Interviewer: The target is a YdcH family protein from Halopseudomonas, possibly just one domain of it, and the binder is a nanobody.

Target sequence: MSAPHDICQDLNMTGEEMHERRKNDSELDELMTEYGDLDRRIVDAEKPTSAFISDEEMTAMKSQRLELKDRIMQRVESSQAGG

Starting nanobody: QVQLQESGGGLVQPGGSLRLSCAASGLKSGFNLMSWYRQAPGKERELVATTALNGAATQYADSVKGRFTISRDNAKNTVSLQMNSLKPEDTAVYYCNLRQFPRAGIDDYWGQGTQVTVSS

In silico complex, binder last:
Amino acid sequence: MSAPHDICQDLNMTGEEMHERRKNDSELDELMTEYGDLDRRIVDAEKPTSAFISDEEMTAMKSQRLELKDRIMQRVESSQAGG
Amino acid sequence: QVQLQESGGGLVQPGGSLRLSCAASGLKSGFNLMSWYRQAPGKERELVATTALNGAATQYADSVKGRFTISRDNAKNTVSLQMNSLKPEDTAVYYCNLRQFPRAGIDDYWGQGTQVTVSS
């Protein structure tokens, strides 16, 4: 069973810590929103009732999700390092 | 209203090159994929290349890897397909496709198509 926001595990953060970071960092908040939206689209596109999505397009969507995850990790790690 | 404008098709000899272009207008914010598809007579439409407008994600069909390159100009919402080392089996109508991923559903738009003919 996949859980929302498993990115927090990769960052060694609790969801509460992420929530506080998002309150204070609008760019992080936007990235997290984009990540969640794309993740839901990927799950939805894998359902039998979804629109026809090619294997190549699905791979592109998953690659973009990984890129967003990397940007989120970089944003959080920069803040933690104190710049 | 979303509109797609294709250009660049034509007749070329085997081994030649063509550059296709597709300009999009009326895009909504969010994640968008722009793709090139092609359809040869008697065959199903197939994906050729796809790219994310708001990122670096790019994928190609195996049959065109190393020969075709998709590129984008996000300021103009334009994608191009550089087609090198063309073969007769590349002959098809090439279609520009835009898929927008709003919060609900998928919005799917197609251009009118441009003919590419590779013949000696």

Where is the site?

Designer: It spans two helical stretches of the target, L38 to A45 and E56 to Q64, and the loop between them. Numbering runs sequentially along each chain, without an antibody scheme. All structures and binding effects here are computed, not measured.

Interviewer: Each trial mutates the current lead, initially the starting nanobody. What happens with S35->P and Q59->R?

Designer: Predicted affinity falls. In the lead, S35 in CDR1 hydrogen-bonds to the target's E57, and Q59 in CDR2 rests against its E56 and T59. The variant has no reliable pose. Proline lacks serine's hydroxyl and may distort the strand, but either mutation could be responsible.

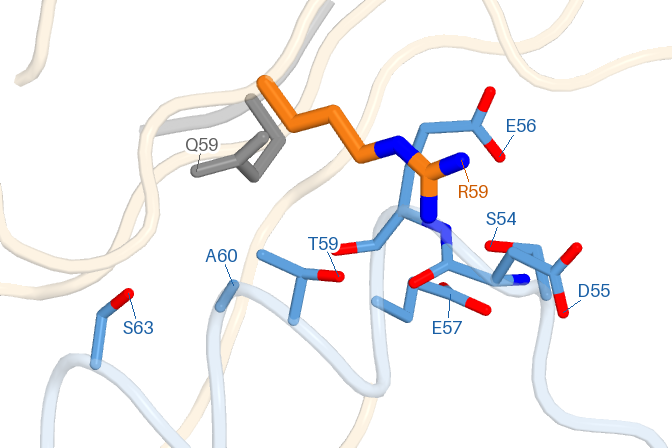
Q59->R laid onto the lead's pose near target E56, T59 and A60, with the old side chain gray, the new one orange and target residues blue. Dashes in these pictures mark polar contacts in a single prediction; the discussion ignores those that don't recur across predictions.

Interviewer: What about T50->S with G105->P?

Designer: The pair is predicted to bind worse. T50 in CDR2 lies against the target's E56 and E57, while G105 in CDR3 grazes its R41. Losing a methyl group could loosen the packing, and proline could constrain the loop, though the new pose is too uncertain to tell.

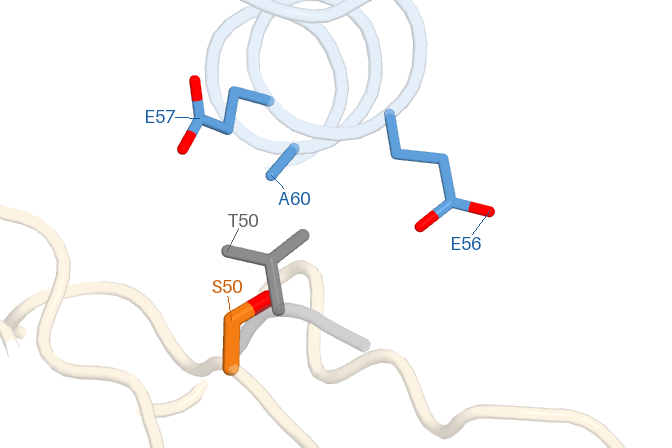
T50->S beside target E56, E57 and A60.

Interviewer: And Q59->K together with G105->W?

Designer: Predicted affinity is lower, with no dependable placement on the target. Lysine might seem a good partner for the target's E56, which Q59 touches, but it arrives with a bulky tryptophan where glycine only brushes R41. Their effects can't be separated.

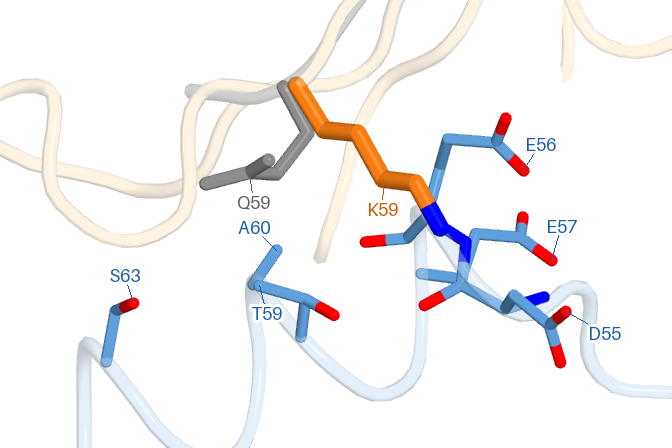
Q59->K laid onto the lead's pose near target D55, E56 and T59.

Interviewer: How do R99->V and G105->Y fare?

Designer: Predicted affinity decreases. R99 in CDR3 forms a salt bridge with the target's E57, hydrogen-bonds to the backbone of F52 and leans on I53. Valine can make neither polar interaction, a plausible cost, but the pose is uncertain and the tyrosine may contribute.

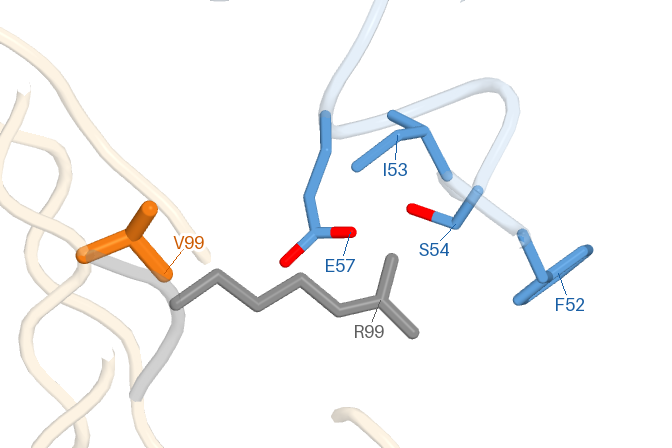
R99->V near target F52, I53 and E57.

Interviewer: What does R99->K do on its own?

Designer: Predicted affinity rises sharply, and this becomes the current lead. Lysine keeps the salt bridge to the target's E57 while giving up the F52 hydrogen bond and the I53 contact. Elsewhere, the binder's L33 gains packing with target M61, its Y37 with E57, and its A57 with S63. Perhaps the slimmer cation lets the surrounding surface settle closer.

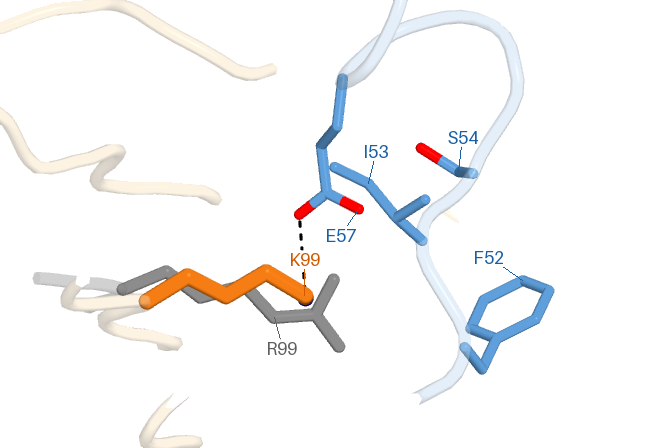
R99->K near target F52, I53 and E57.

Interviewer: From there, what of L33->Y and N54->D?

Designer: That variant is predicted to bind far worse and lacks a trustworthy pose. L33 in CDR1 nestles against the target's E57 and M61, where tyrosine may be too large. N54 in CDR2 only skims target Q64, E67 and R71, and aspartate's share of the loss is unclear.

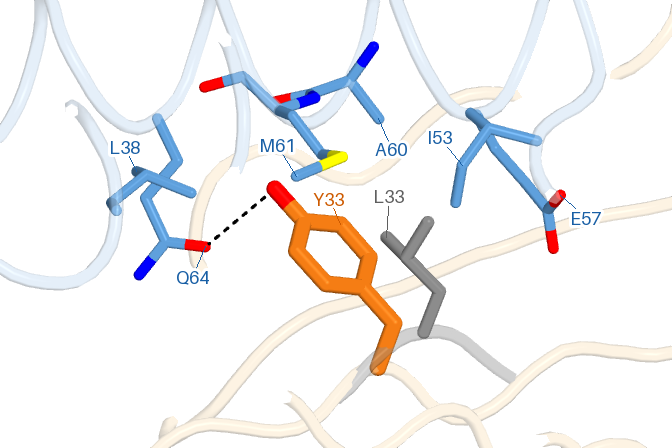
L33->Y among target E57, A60 and M61.

Interviewer: Suppose CDR3 takes F101->D and R103->Y.

Designer: Predicted affinity is much lower. F101 sets its ring against the target's R41 and M61, with a backbone hydrogen bond to R41, whereas R103 hardly reaches R41. Aspartate offers that arginine an opposite charge but removes a broad nonpolar surface. That is my suspicion only, since two residues change and no clear pose emerges.

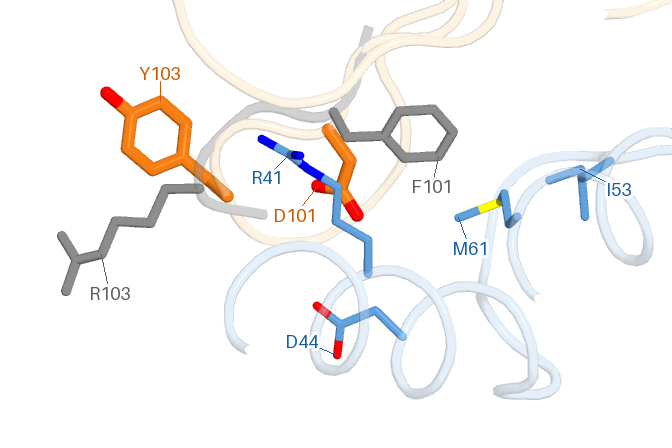
F101->D and R103->Y near target R41, D44, I53 and M61.

Interviewer: What comes of F31->L with N54->D?

Designer: Predicted affinity falls. F31 in CDR1 covers the target's L38, M61 and Q64, while leucine packs only against R41. D54 just brushes target Q64, losing asparagine's faint contacts with E67 and R71. The smaller side chain at 31 probably covers the patch less well, although the added charge could also matter.

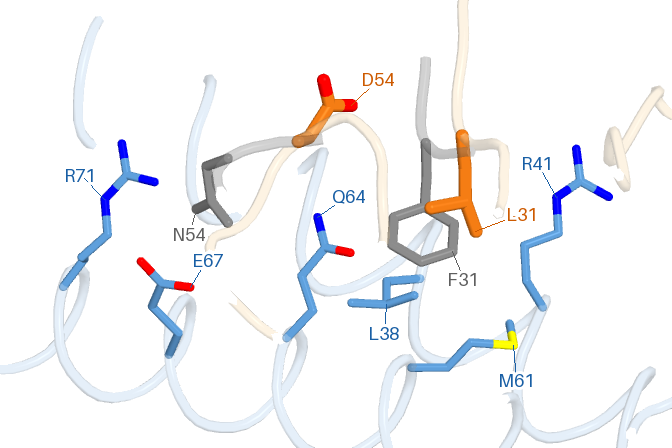
F31->L and N54->D with target L38, R41, M61, Q64 and E67.

Interviewer: And G30->S plus A52->V?

Designer: Predicted affinity increases, so both carry forward. S30 in CDR1 lightly touches the target's R41, where glycine has no steady contact. V52 in CDR2 packs against target Q64 as alanine does, with more nonpolar surface. The backbones of the binder's A56 and A57 gain hydrogen bonds to Q64, and its F31 trades Q64 for R41. CDR2 may be better seated, but neither mutation can claim sole credit.

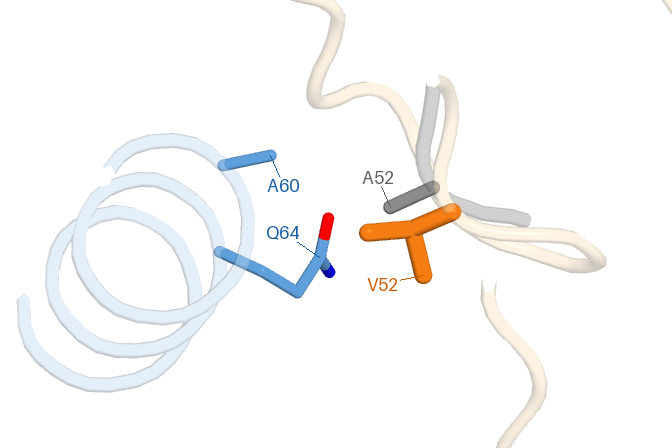
A52->V beside target A60 and Q64.

Interviewer: Does R103->K change anything?

Designer: Predicted affinity is about the same, and the current lead keeps arginine. Both side chains merely graze the target's D44, so swapping one cation for another at this edge seems to matter little.

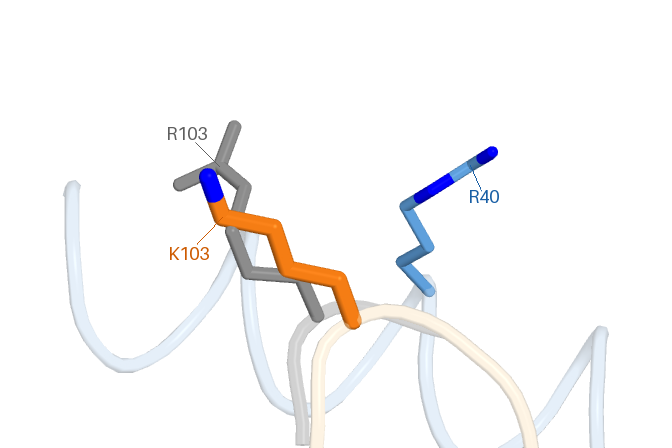
R103->K near target R40.

Interviewer: How about G55->T and G105->Q?

Designer: Predicted affinity is higher, and both join the current lead. T55 in CDR2 packs against the target's Q64, which glycine scarcely reaches. Q105, like the glycine it replaces, only brushes target D44. The binder's K99 gains a hydrogen bond to the F52 backbone, and its F101 backbone gains one to R40. On the other hand, the binder's A56 and A57 lose their bonds to Q64, and its R103 approaches the like-charged R40. Replacing two glycines might steady the loops, but their contributions aren't isolated.

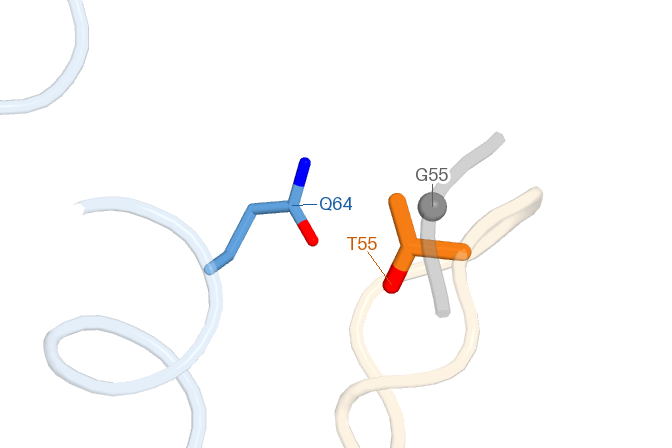
G55->T beside target Q64.

Interviewer: What follows from L33->A with F101->Y?

Designer: Predicted affinity decreases steeply, and the pose is unresolved. L33 contacts the target's E57 and M61, and F101 contacts its R41, I53 and M61. Alanine could leave a gap while tyrosine brings a hydroxyl to a largely nonpolar patch, so both may disturb the packing around M61.

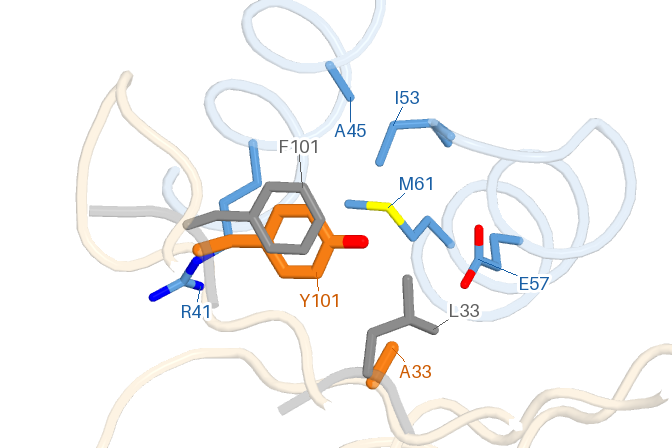
F101->Y and L33->A laid onto the lead's pose near target R41, I53, E57 and M61.

Interviewer: And F101->Y paired with V52->I?

Designer: This is predicted to bind worse. I52 keeps valine's contacts with the target's A60 and Q64 and adds M61. Y101 stays against R41 but leaves I53 and M61, hydrogen-bonding to D44 as its backbone bond shifts from R40 to R41. The binder's A57 loses Q64, and its R103 moves off R40. The new polar bond may not repay the lost hydrophobic packing, though isoleucine could share the blame.

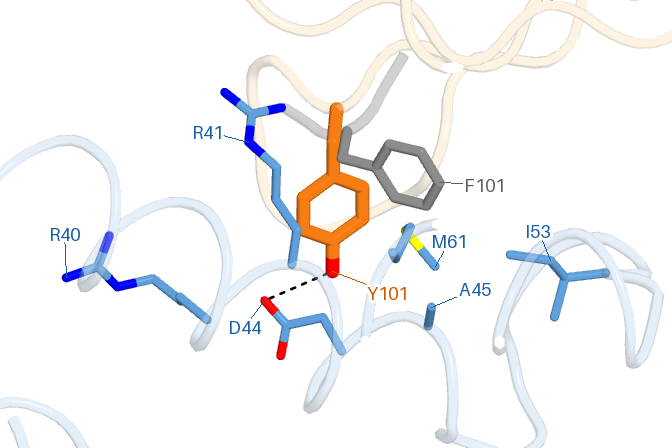
F101->Y among target R41, D44, I53 and M61.

Interviewer: What is the result of K99->I and I106->H?

Designer: Predicted affinity drops a long way, leaving no credible pose. Isoleucine can't replace K99's salt bridge to the target's E57 or its hydrogen bond to F52. I106 in CDR3 sits against target A45, T49, A51 and I53, a mostly nonpolar group that may suit histidine poorly. Either change could be costly.

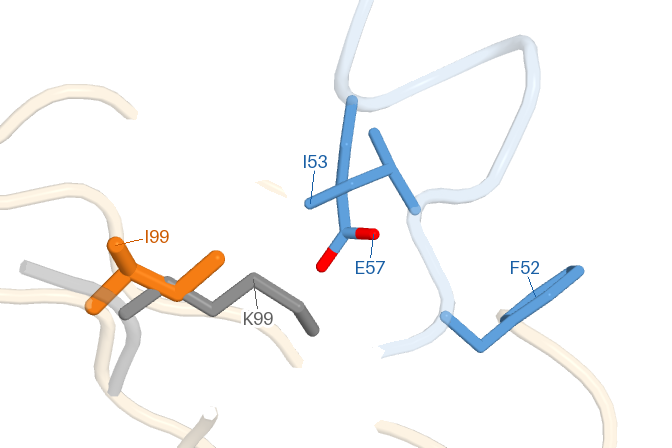
K99->I laid onto the lead's pose near target F52, I53 and E57.

Interviewer: Where do A57->W and F101->L leave things?

Designer: With a much lower predicted affinity. The binder's A57 in CDR2 lies against the target's Q64, where tryptophan may not fit. Leucine at 101 stays hydrophobic but offers less surface to target R41, I53 and M61. Without a reliable pose, both explanations are tentative.

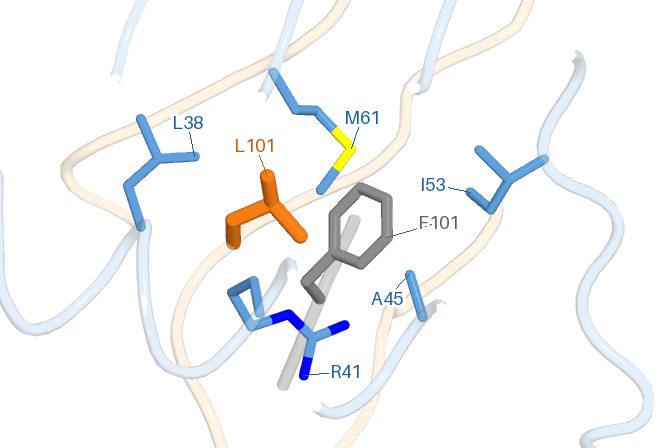
F101->L near target R41, I53 and M61.

Interviewer: What about T50->Y alone?

Designer: It is predicted to bind far worse. Threonine fits against the target's E56 and E57, and the variant can't be placed with confidence. A large ring probably crowds this spot. Serine also appears in a weaker variant, though with a second mutation, so the case against shrinking is less firm.

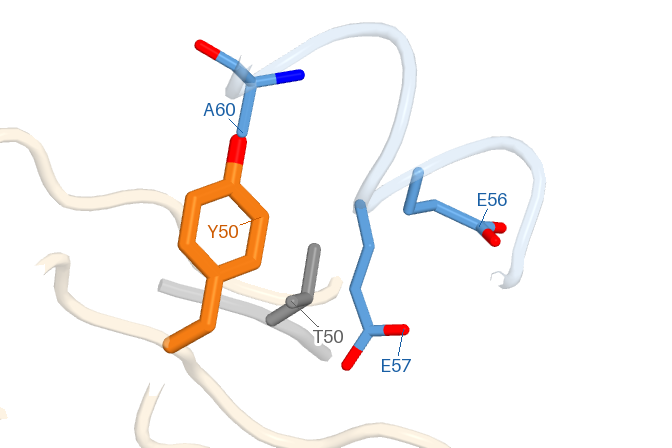
T50->Y beside target E56, E57 and A60.

Interviewer: And T55->N with A57->L?

Designer: Predicted affinity falls sharply. Both original residues pack against the target's Q64. N55 instead hydrogen-bonds to Q64 and E67, and L57 touches S63 as well as Q64. However, the binder's F31 loses target R41, its V52 loses A60, and its K99 loses the hydrogen bond to F52. The local gains may come from a shift that loosens the wider interface.

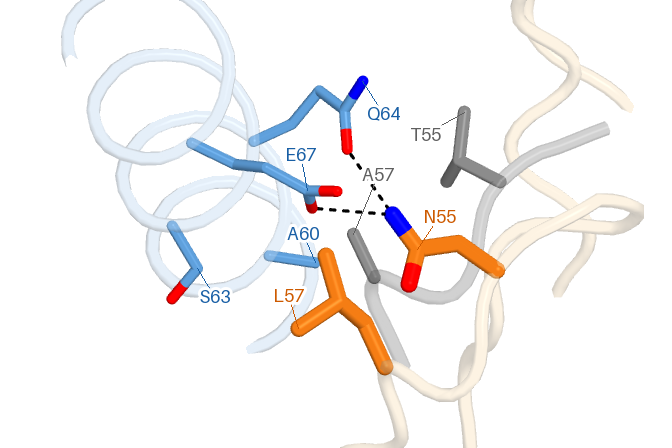
A57->L and T55->N near target S63, Q64 and E67.

Interviewer: How does L33->Y do by itself?

Designer: Predicted affinity is far lower, again without a dependable pose. This time the tyrosine alone accounts for the loss. With the alanine variant also faring badly, albeit beside another mutation, I infer that the space against the target's E57 and M61 suits a medium-sized nonpolar side chain.

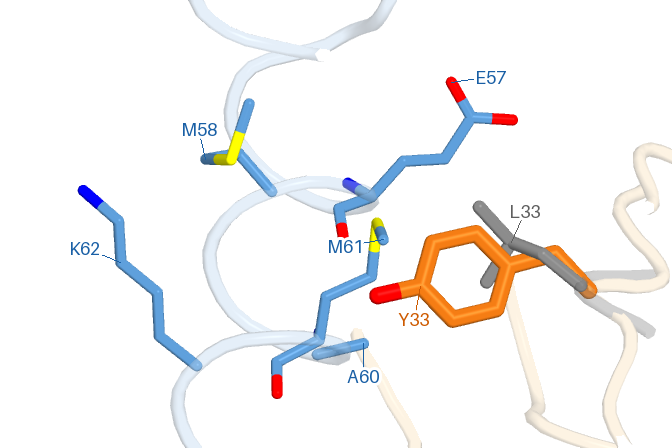
L33->Y laid onto the lead's pose near target E57, A60 and M61.

Interviewer: Which design comes out best overall?

Designer: The one carrying G30->S, A52->V, G55->T, R99->K and G105->Q. It is predicted to bind far better than the starting nanobody, and its modelled interface is confident.

Final sequence: QVQLQESGGGLVQPGGSLRLSCAASGLKSSFNLMSWYRQAPGKERELVATTVLNTAATQYADSVKGRFTISRDNAKNTVSLQMNSLKPEDTAVYYCNLKQFPRAQIDDYWGQGTQVTVSS

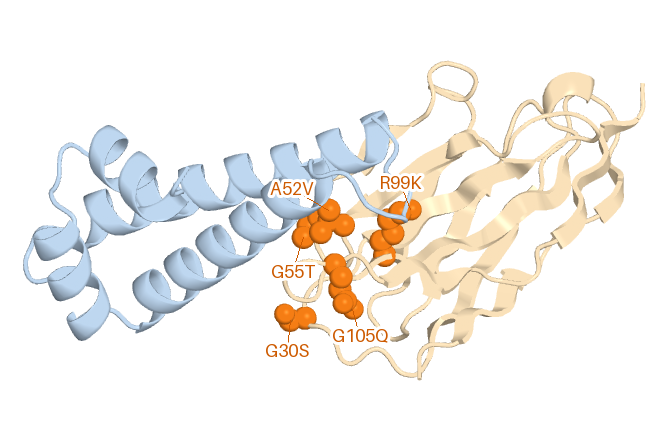
The final complex, with the target pale blue, the binder pale orange and side chains that differ from the start as orange spheres.

Interviewer: So what does this target want from a binder?

Designer: The predictions favor surrounding the target's E57 with a lysine salt bridge from binder position 99, hydrogen bonds from S35 and framework Y37, and close packing from L33, L47 and T50. Lysine over arginine is the clearest single gain.

They also favor nonpolar cover for the target's L38, I53 and M61, supplied by the binder's phenylalanines at 31 and 101, leucine at 33 and isoleucine at 106. Around target Q64, they prefer compact side chains: valine at 52, threonine at 55 and alanine at 57. Position 103 accepts either arginine or lysine.

The clearest things to avoid are tyrosines at binder positions 33 and 50. Paired mutations also argue, less directly, against removing the charge at 99, replacing F101 or enlarging A57. In these models, an extra hydrogen bond is no sure gain when the established packing is lost along the way.